# Mutations in a minibinder against a DUF484 family protein

The target is a DUF484 family protein from Betaproteobacteria.

Target sequence: MDAKAVAEYLKQHPKFFEDYADVLAEIFVPHPHGGHAIPIAERQILTLRERNADLEGRLRELIANGRDNDAIGEKLHRSTLALFASPDLETTLAVLDHSLKEDFGVPDVAARLWGRVPERSYLPQLAATSSELREWADALAAPACGAEAPFESREWFDNGESLRSFAFLPLRTSHTFGVLALASGDPERYRAGIGTVYLVRLAELASMATARYLPPG

Starting binder sequence: SSRERRNRVLERLGAFDQRPAFDRFLRESGIDEDDLTERIVASAIAILMLGPSSIKLARDLIKRQLAR

Predicted starting complex, target first:
Amino acid sequence: MDAKAVAEYLKQHPKFFEDYADVLAEIFVPHPHGGHAIPIAERQILTLRERNADLEGRLRELIANGRDNDAIGEKLHRSTLALFASPDLETTLAVLDHSLKEDFGVPDVAARLWGRVPERSYLPQLAATSSELREWADALAAPACGAEAPFESREWFDNGESLRSFAFLPLRTSHTFGVLALASGDPERYRAGIGTVYLVRLAELASMATARYLPPG
Amino acid sequence: SSRERRNRVLERLGAFDQRPAFDRFLRESGIDEDDLTERIVASAIAILMLGPSSIKLARDLIKRQLAR
Repeated sequence: MDAKAVAEYLKQHPKFFEDYADVLAEIFVPHPHGGHAIPIAERQILTLRERNADLEGRLRELIANGRDNDAIGEKLHRSTLALFASPDLETTLAVLDHSLKEDFGVPDVAARLWGRVPERSYLPQLAATSSELREWADALAAPACGAEAPFESREWFDNGESLRSFAFLPLRTSHTFGVLALASGDPERYRAGIGTVYLVRLAELASMATARYLPPG
Repeated sequence: SSRERRNRVLERLGAFDQRPAFDRFLRESGIDEDDLTERIVASAIAILMLGPSSIKLARDLIKRQLAR
């Protein structure tokens, strides 16, 4: 009699263990963590308790992750509404800066826009930029992350000498009209090779929010 | 009036839930509502939509806009 035949018999005769309940008490199997053999029913209880504890742990993680995601979604929603409600470029840039710092945890933010604006250039973001920087930004295919702040861009930050990593996001419609710079004193925050999907979405949002205040290209 | 101006902005933005935050903002910042244009009211309300952390930003920006 082989093991497969025994297993099939037991599956097809569930009342076997009603009639022979004592057999379960006499069957001993290895303990799941080593040590002494234990009755098969006790082994099953230990297995179920371990699975239950694992499932409870996984459930707690899912609930915590869901609460974190809900909070981020609400901040993004409020930020989007605030950007749409903004009546001018100055307010738009202020909302964007605050949202990046508060909702996305960005330590340092700077931006430059180089389209001609009818308003006087009292906004620091409308300060002059080098042609080399503008050409570099125009050539970007994706956000650029790394340890370097190219051209004059380190000077856009009050504490630029302490900054160790940067992400440069081109602000673009049919043409590049600016750049958004994110920075950190932590060299790992925007290191080369970091995933940029999140940064691409930020660039798109910032581009749409600011482009309406700039002349066509 | 100043109340009519504020209410027009709140209605246009669908943001009447921001009225208590805007009233508190004016009180805490010492800003006279009569000095505000409709555009400046809209700027304040837009910033305040970000939540309580934005009050300092709103105050600083609105005072800069008034000074110009």

No experimental binding data support what follows; the structures and outcomes are all predictions.

## A46T, L50F and L61A

The starting binder is the first working design, and this variant changes three of its residues. In binder helix 3, A46 rests on target A85, while L50 lies against target A82, V95 and H98 and makes a backbone hydrogen bond with R78. In helix 4, L61 leans on target E90.

The modelled interaction gets much weaker, and the variant is set aside. No reliable bound arrangement emerges. Threonine and phenylalanine may crowd the helix 3 face while alanine leaves a gap, but their effects cannot be separated.

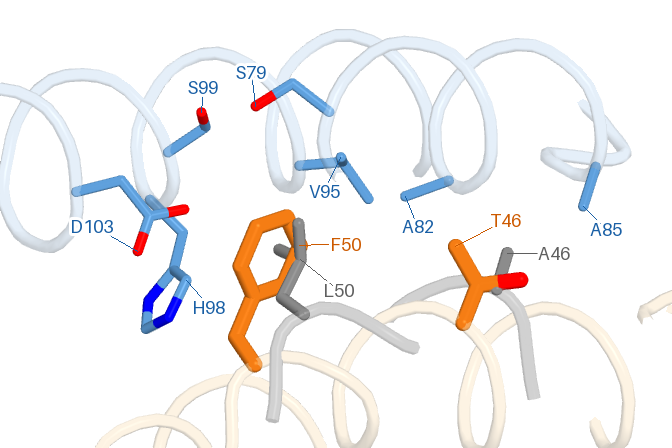
Binder mutations L50F and A46T near target A82, A85, V95 and H98, with old side chains in gray, new ones in orange and target residues in blue. The close-ups each come from a single predicted structure, whose polar contacts are dashed; the text follows the consensus of the predictions, so the two can differ.

## L61F

Binder L61, which touches target E90, becomes phenylalanine with no other change.

This is predicted to weaken binding greatly, so leucine stays. F61 meets target P87 and T91 instead of E90, and binder R39 no longer packs against P87. The rigid ring probably intrudes on the space that helix 3 uses to approach this target loop.

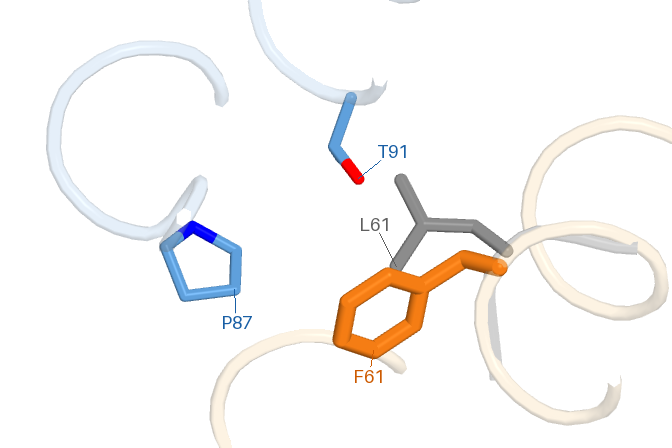
L61F beside target P87 and T91, with the old binder superposed on the new pose.

## M49D, L50A and S53L

Binder M49 covers target L81, A82 and A85, and its neighbor L50 reaches A82, V95 and H98. S53, in helix 4, hydrogen bonds to H98. They become aspartate, alanine and leucine, respectively.

By the model, this variant is far less likely to bind, and it is dropped. Its placement on the target is uncertain. A charge facing a nonpolar patch, a shortened hydrophobic side chain and a lost hydroxyl could each contribute.

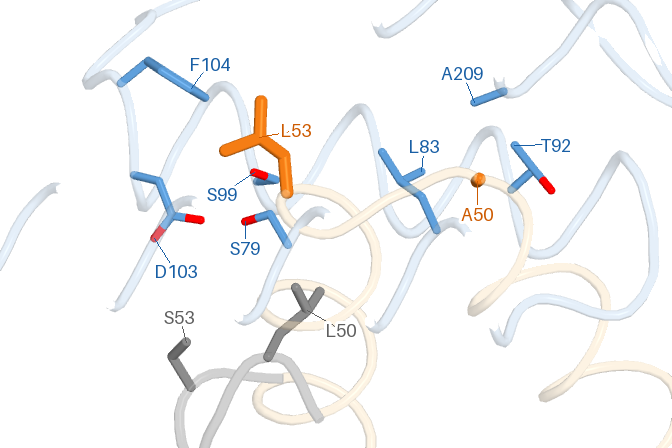
L50A and S53L with target S79, L83, S99 and D103, the variant superposed on the earlier pose.

## L61V

Valine, shorter than leucine and branched next to the backbone, replaces binder L61 at its contact with target E90.

The predicted effect is negative, and the mutation is not kept. V61 touches target P87 and T91, and the binder shifts. Binder R39 gains a hydrogen bond to the target S86 backbone, I40 reaches P87 and A46 reaches A82. However, binder L13 leaves A85, and A42 and S43 leave P87. Leucine's shape seems to support a better seating, for which the new contacts do not compensate.

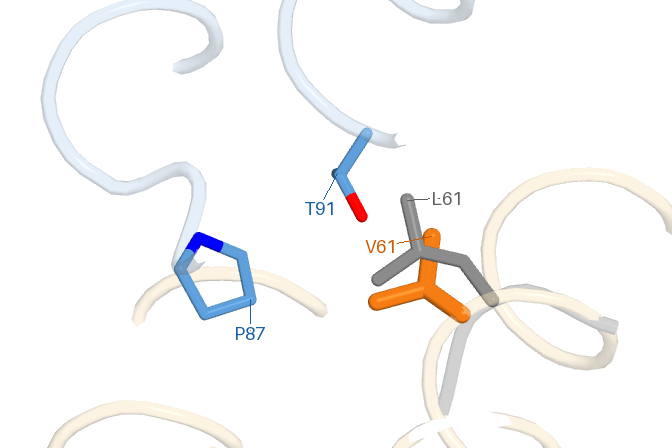
L61V beside target P87 and T91, with the old binder superposed on the new pose.

## S53Q

Binder S53, which hydrogen bonds to target H98, is lengthened to glutamine.

The mutation is predicted to be harmless but brings no clear gain, so the working design retains serine. Q53 only grazes target H98 and D103, and binder S54 loses its contact with H98. The serine hydrogen bond therefore appears dispensable, at least when another polar residue takes this position.

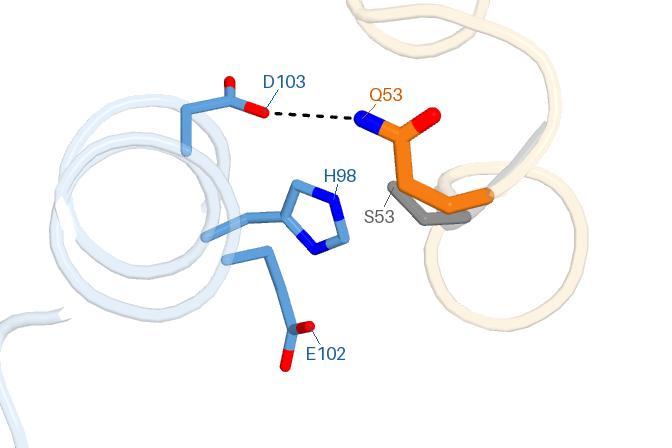
S53Q with target H98, E102 and D103.

## A46G, S53N and L57M

This variant removes the methyl group that binder A46 sets against target A85. It also changes two helix 4 residues: S53, bonded to target H98, and L57, which lies on A94 and H98.

Together these mutations are predicted to be very harmful, and none is retained. G46 makes only faint contact with target A82 and A85, as does N53 with H98 and E102. Binder S54 comes away from H98, although M57 keeps both of leucine's partners. Looser packing on both helices is a plausible cause.

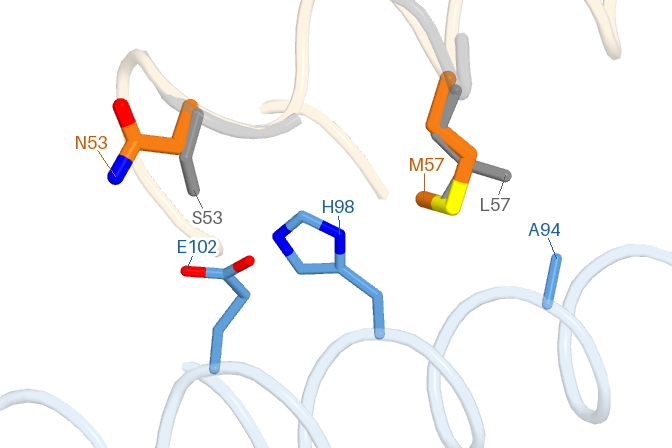
L57M and S53N with target A94, H98 and E102.

## L13W, M49H and L61P

Binder L13, in helix 1, shares target A85 with M49, which also covers L81 and A82. They become tryptophan and histidine, while L61, next to target E90, becomes proline.

Predicted binding falls sharply, leaving the working design unchanged. The model finds no dependable pose. Proline could disrupt helix 4, and the two rings may fit poorly where flexible nonpolar chains lay, but no single mutation can be blamed.

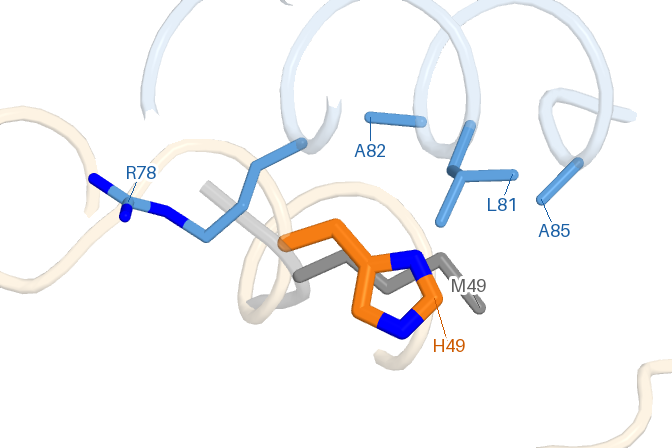
M49H with target R78, L81, A82 and A85, the variant superposed on the earlier pose.

## A46G

Here the glycine substitution at binder A46, opposite target A85, is made alone.

The modelled interaction gets weaker, and alanine is kept. G46 scarcely reaches target A82 and A85. The methyl group probably both fills a small space and stabilizes helix 3, since alanine favors helices much more than glycine does. The loss is smaller than when S53N and L57M accompany it, suggesting that one or both add a cost in that setting.

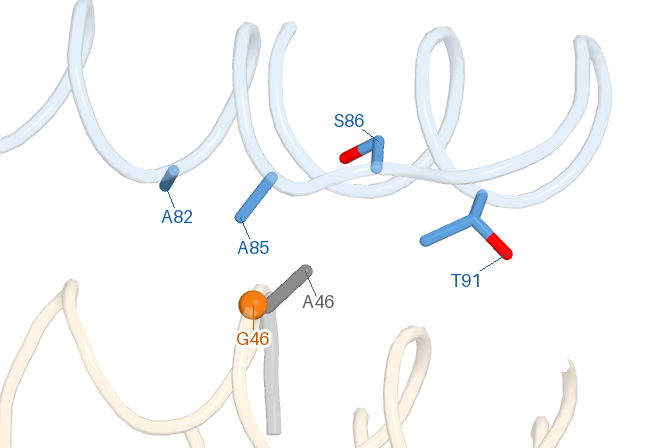
A46G with target A82, A85, S86 and T91.

## L50P

Proline replaces binder L50, which bridges target A82 on one helix and V95 and H98 on another, and makes a backbone hydrogen bond with R78.

The variant is much less likely to bind, by the model, and is discarded. No trustworthy complex is obtained. Proline lacks both leucine's reach and a backbone amide hydrogen, so lost packing and a distorted helix 3 are both reasonable explanations.

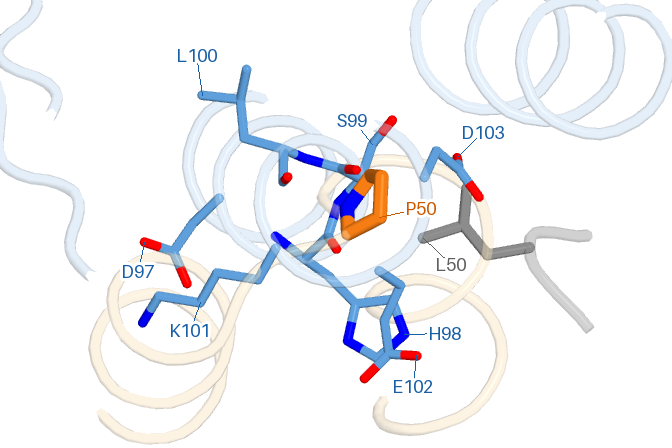
L50P with target H98, S99, E102 and D103, the variant superposed on the earlier pose.

## L13G, L50I and Q65N

Binder L13 loses the side chain that touches target A85. L50, set among target A82, V95 and H98, becomes its isomer isoleucine. Q65, in helix 4, hydrogen bonds to target E90 and is shortened to asparagine.

The predicted effect is strongly negative, and the working design stands. The binder has no well-defined position on the target. Isoleucine's different branching may matter, but so may a glycine within helix 1 or an amide too short to reach E90.

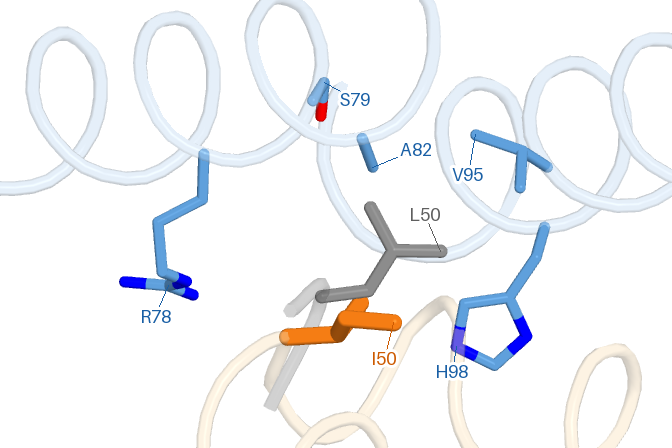
L50I with target R78, A82, V95 and H98, the variant superposed on the earlier pose.

## L61Y

Tyrosine takes the place of binder L61, the leucine lying against target E90.

This is predicted to weaken binding severely and is not carried forward. The resulting pose is too uncertain for contacts to be assigned. Taken with phenylalanine and valine, the result suggests that the site is selective for shape, with aromatic bulk more costly than a shorter aliphatic chain.

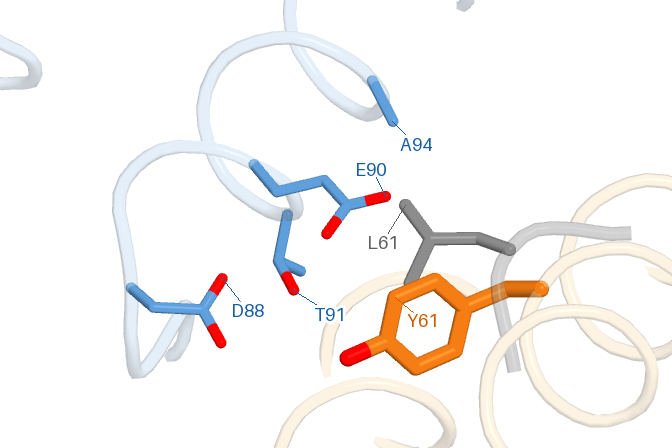
L61Y with target D88, E90, T91 and A94.

## M49Y, L57W and R68Y

Three binder residues become aromatic. M49 covers target L81, A82 and A85, and L57 rests on A94 and H98. The C-terminal R68 forms a salt bridge with target E90 and touches Y122.

The modelled interaction becomes far weaker, so all three original residues stay. No convincing binding mode is found. The rings may hold the helices off the target, and tyrosine cannot reproduce the salt bridge, though neither effect is isolated here.

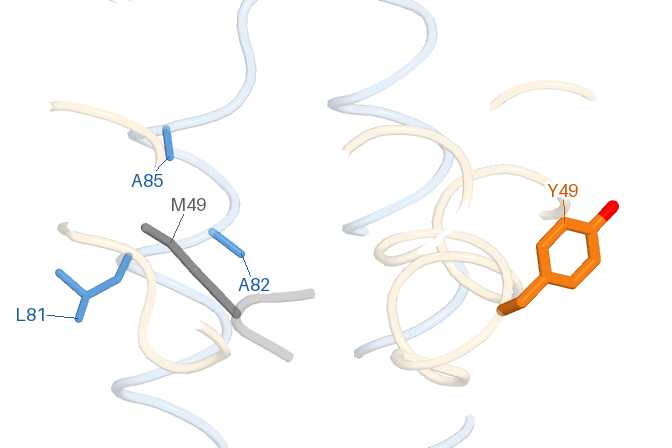
M49Y with target L81, A82 and A85, the variant superposed on the earlier pose.

## A46L

Binder A46, whose methyl group meets target A85, is enlarged to leucine.

The change is predicted to be highly harmful and is left out. The model cannot place this binder with confidence. Because glycine is also unfavorable, though less so, the space here probably suits a methyl group and little more.

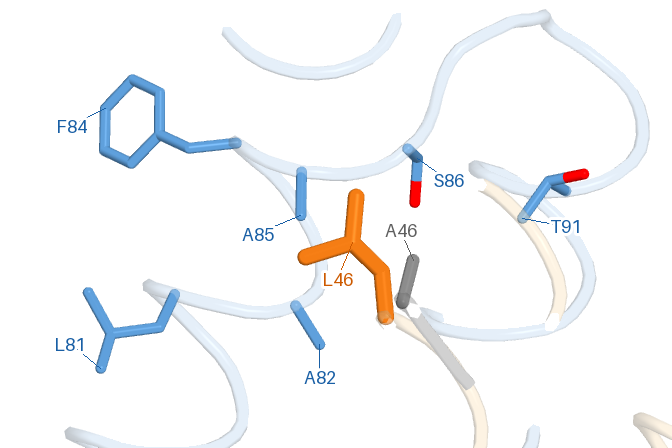
A46L with target L81, A82, A85 and T91, the variant superposed on the earlier pose.

## S54Y, L57I and L61Q

All three mutations lie in binder helix 4, where S54 touches target H98, L57 touches A94 and H98, and L61 touches E90.

The variant is less likely to bind, by the model, and does not replace the working design. Y54 packs against target H98 and S99 and hydrogen bonds to D103 and the S99 backbone. I57 adds target V95, and Q61 moves to P87 and T91.

The binder shifts, bringing its S43 into a hydrogen bond with the target A85 backbone, I47 onto V95 and L50 onto R78. As with L61V, binder L13 leaves A85, and A42 and S43 leave P87. The repeated pattern suggests that the original seating is worth more than the added bonds.

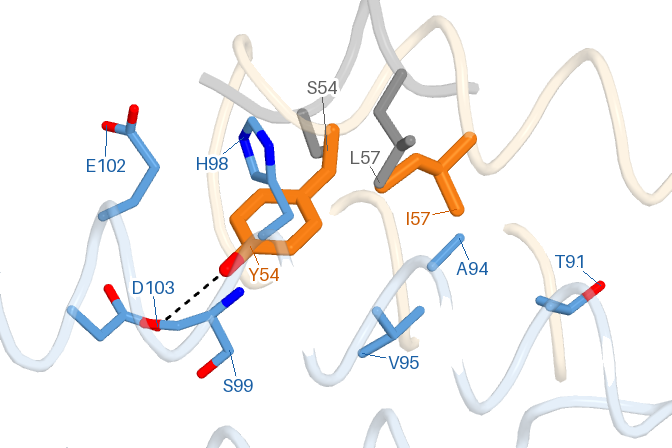
L57I and S54Y with target A94, V95, H98, S99 and D103.

## R39E, I47L and L57A

In binder helix 3, R39 lies on target P87 and forms a salt bridge with D88, while I47 touches T91. In helix 4, L57 rests on target A94 and H98. The mutations reverse the charge of the first, move the branch point of the second and shorten the third.

The combination is predicted to strengthen binding, and it becomes the working design. L47 now packs against target A94 and V95, A57 just brushes H98, and binder L61 gains T91. Trimming position 57 may make room for L47 to take over the contact with A94.

E39 still touches target P87 but sits near the like charge of D88, which does not explain a gain. The salt bridge is apparently unnecessary in this combination, but no individual mutation can be credited.

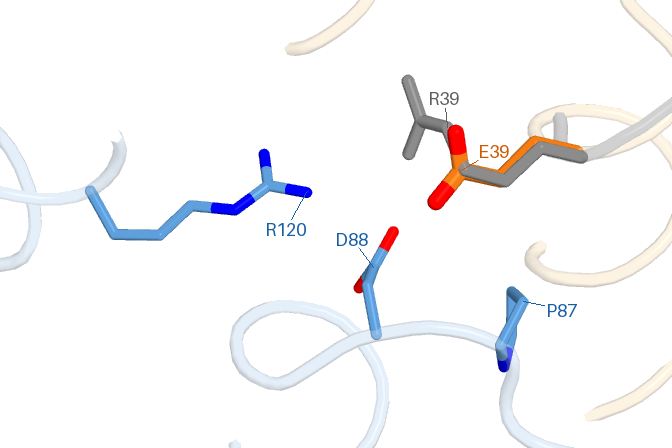
R39E with target P87, D88 and R120.

## R19N

Binder R19, in helix 2, has no consistent contact with the target. It becomes asparagine in the design carrying R39E, I47L and L57A.

The predicted effect is positive, and the mutation joins the working design. N19 also makes no lasting target contact, and binder M49 loses its contact with target A82. These contacts do not account for the improvement, which may arise indirectly from the binder's fold or charge.

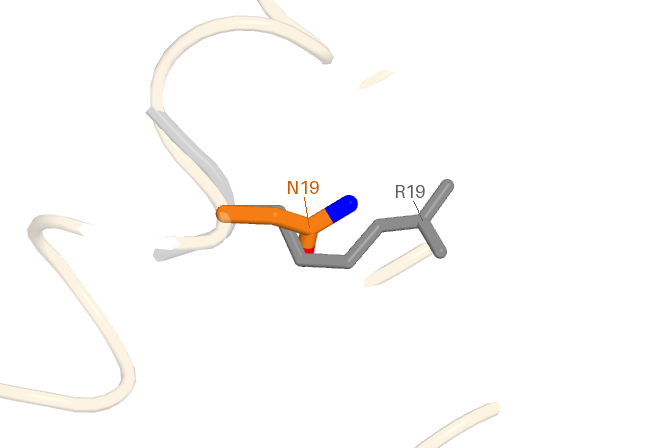
R19N, with no target residue close enough to be drawn.

## The final design

The best design overall carries R19N, R39E, I47L and L57A. It is predicted to bind better than the starting binder, and its interface is modelled with confidence.

Final binder sequence: SSRERRNRVLERLGAFDQNPAFDRFLRESGIDEDDLTEEIVASAIALLMLGPSSIKAARDLIKRQLAR

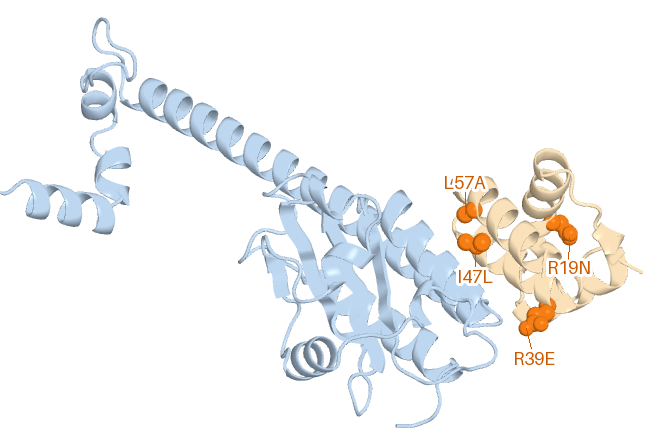
The final complex, with the target in pale blue, the binder in pale orange and side chains that differ from the start as orange spheres.

## What the predictions favor

The predictions favor a close, mostly aliphatic fit against two target helices and the loop between them. Binder L13, A46 and M49 gather around target A85, with M49 extending to L81. L47 covers target A94 and V95, and L50 spans S79, A82, V95, H98 and S99. Every variant altering L13, M49 or L50 fares much worse, although only L50P tests one of them alone.

Single mutations give the clearest support to alanine at binder position 46 and leucine at 61, where it meets target E90 and T91. Leucine at 47 with alanine at 57 is favored as part of a combination that includes E39.

Small and polar residues complete the interface. Binder A42 rests on target P87, S43 hydrogen bonds to T91, and S53 and S54 meet H98, with glutamine tolerated at 53. Binder R64, Q65 and R68 offer salt bridges and a hydrogen bond to target E90, though their individual value is untested.

The predictions argue against glycine or bulk at binder position 46, proline at 50, and aromatic rings or valine at 61. They also disfavor gaining contacts at the cost of moving the binder from its seat on target A85 and P87.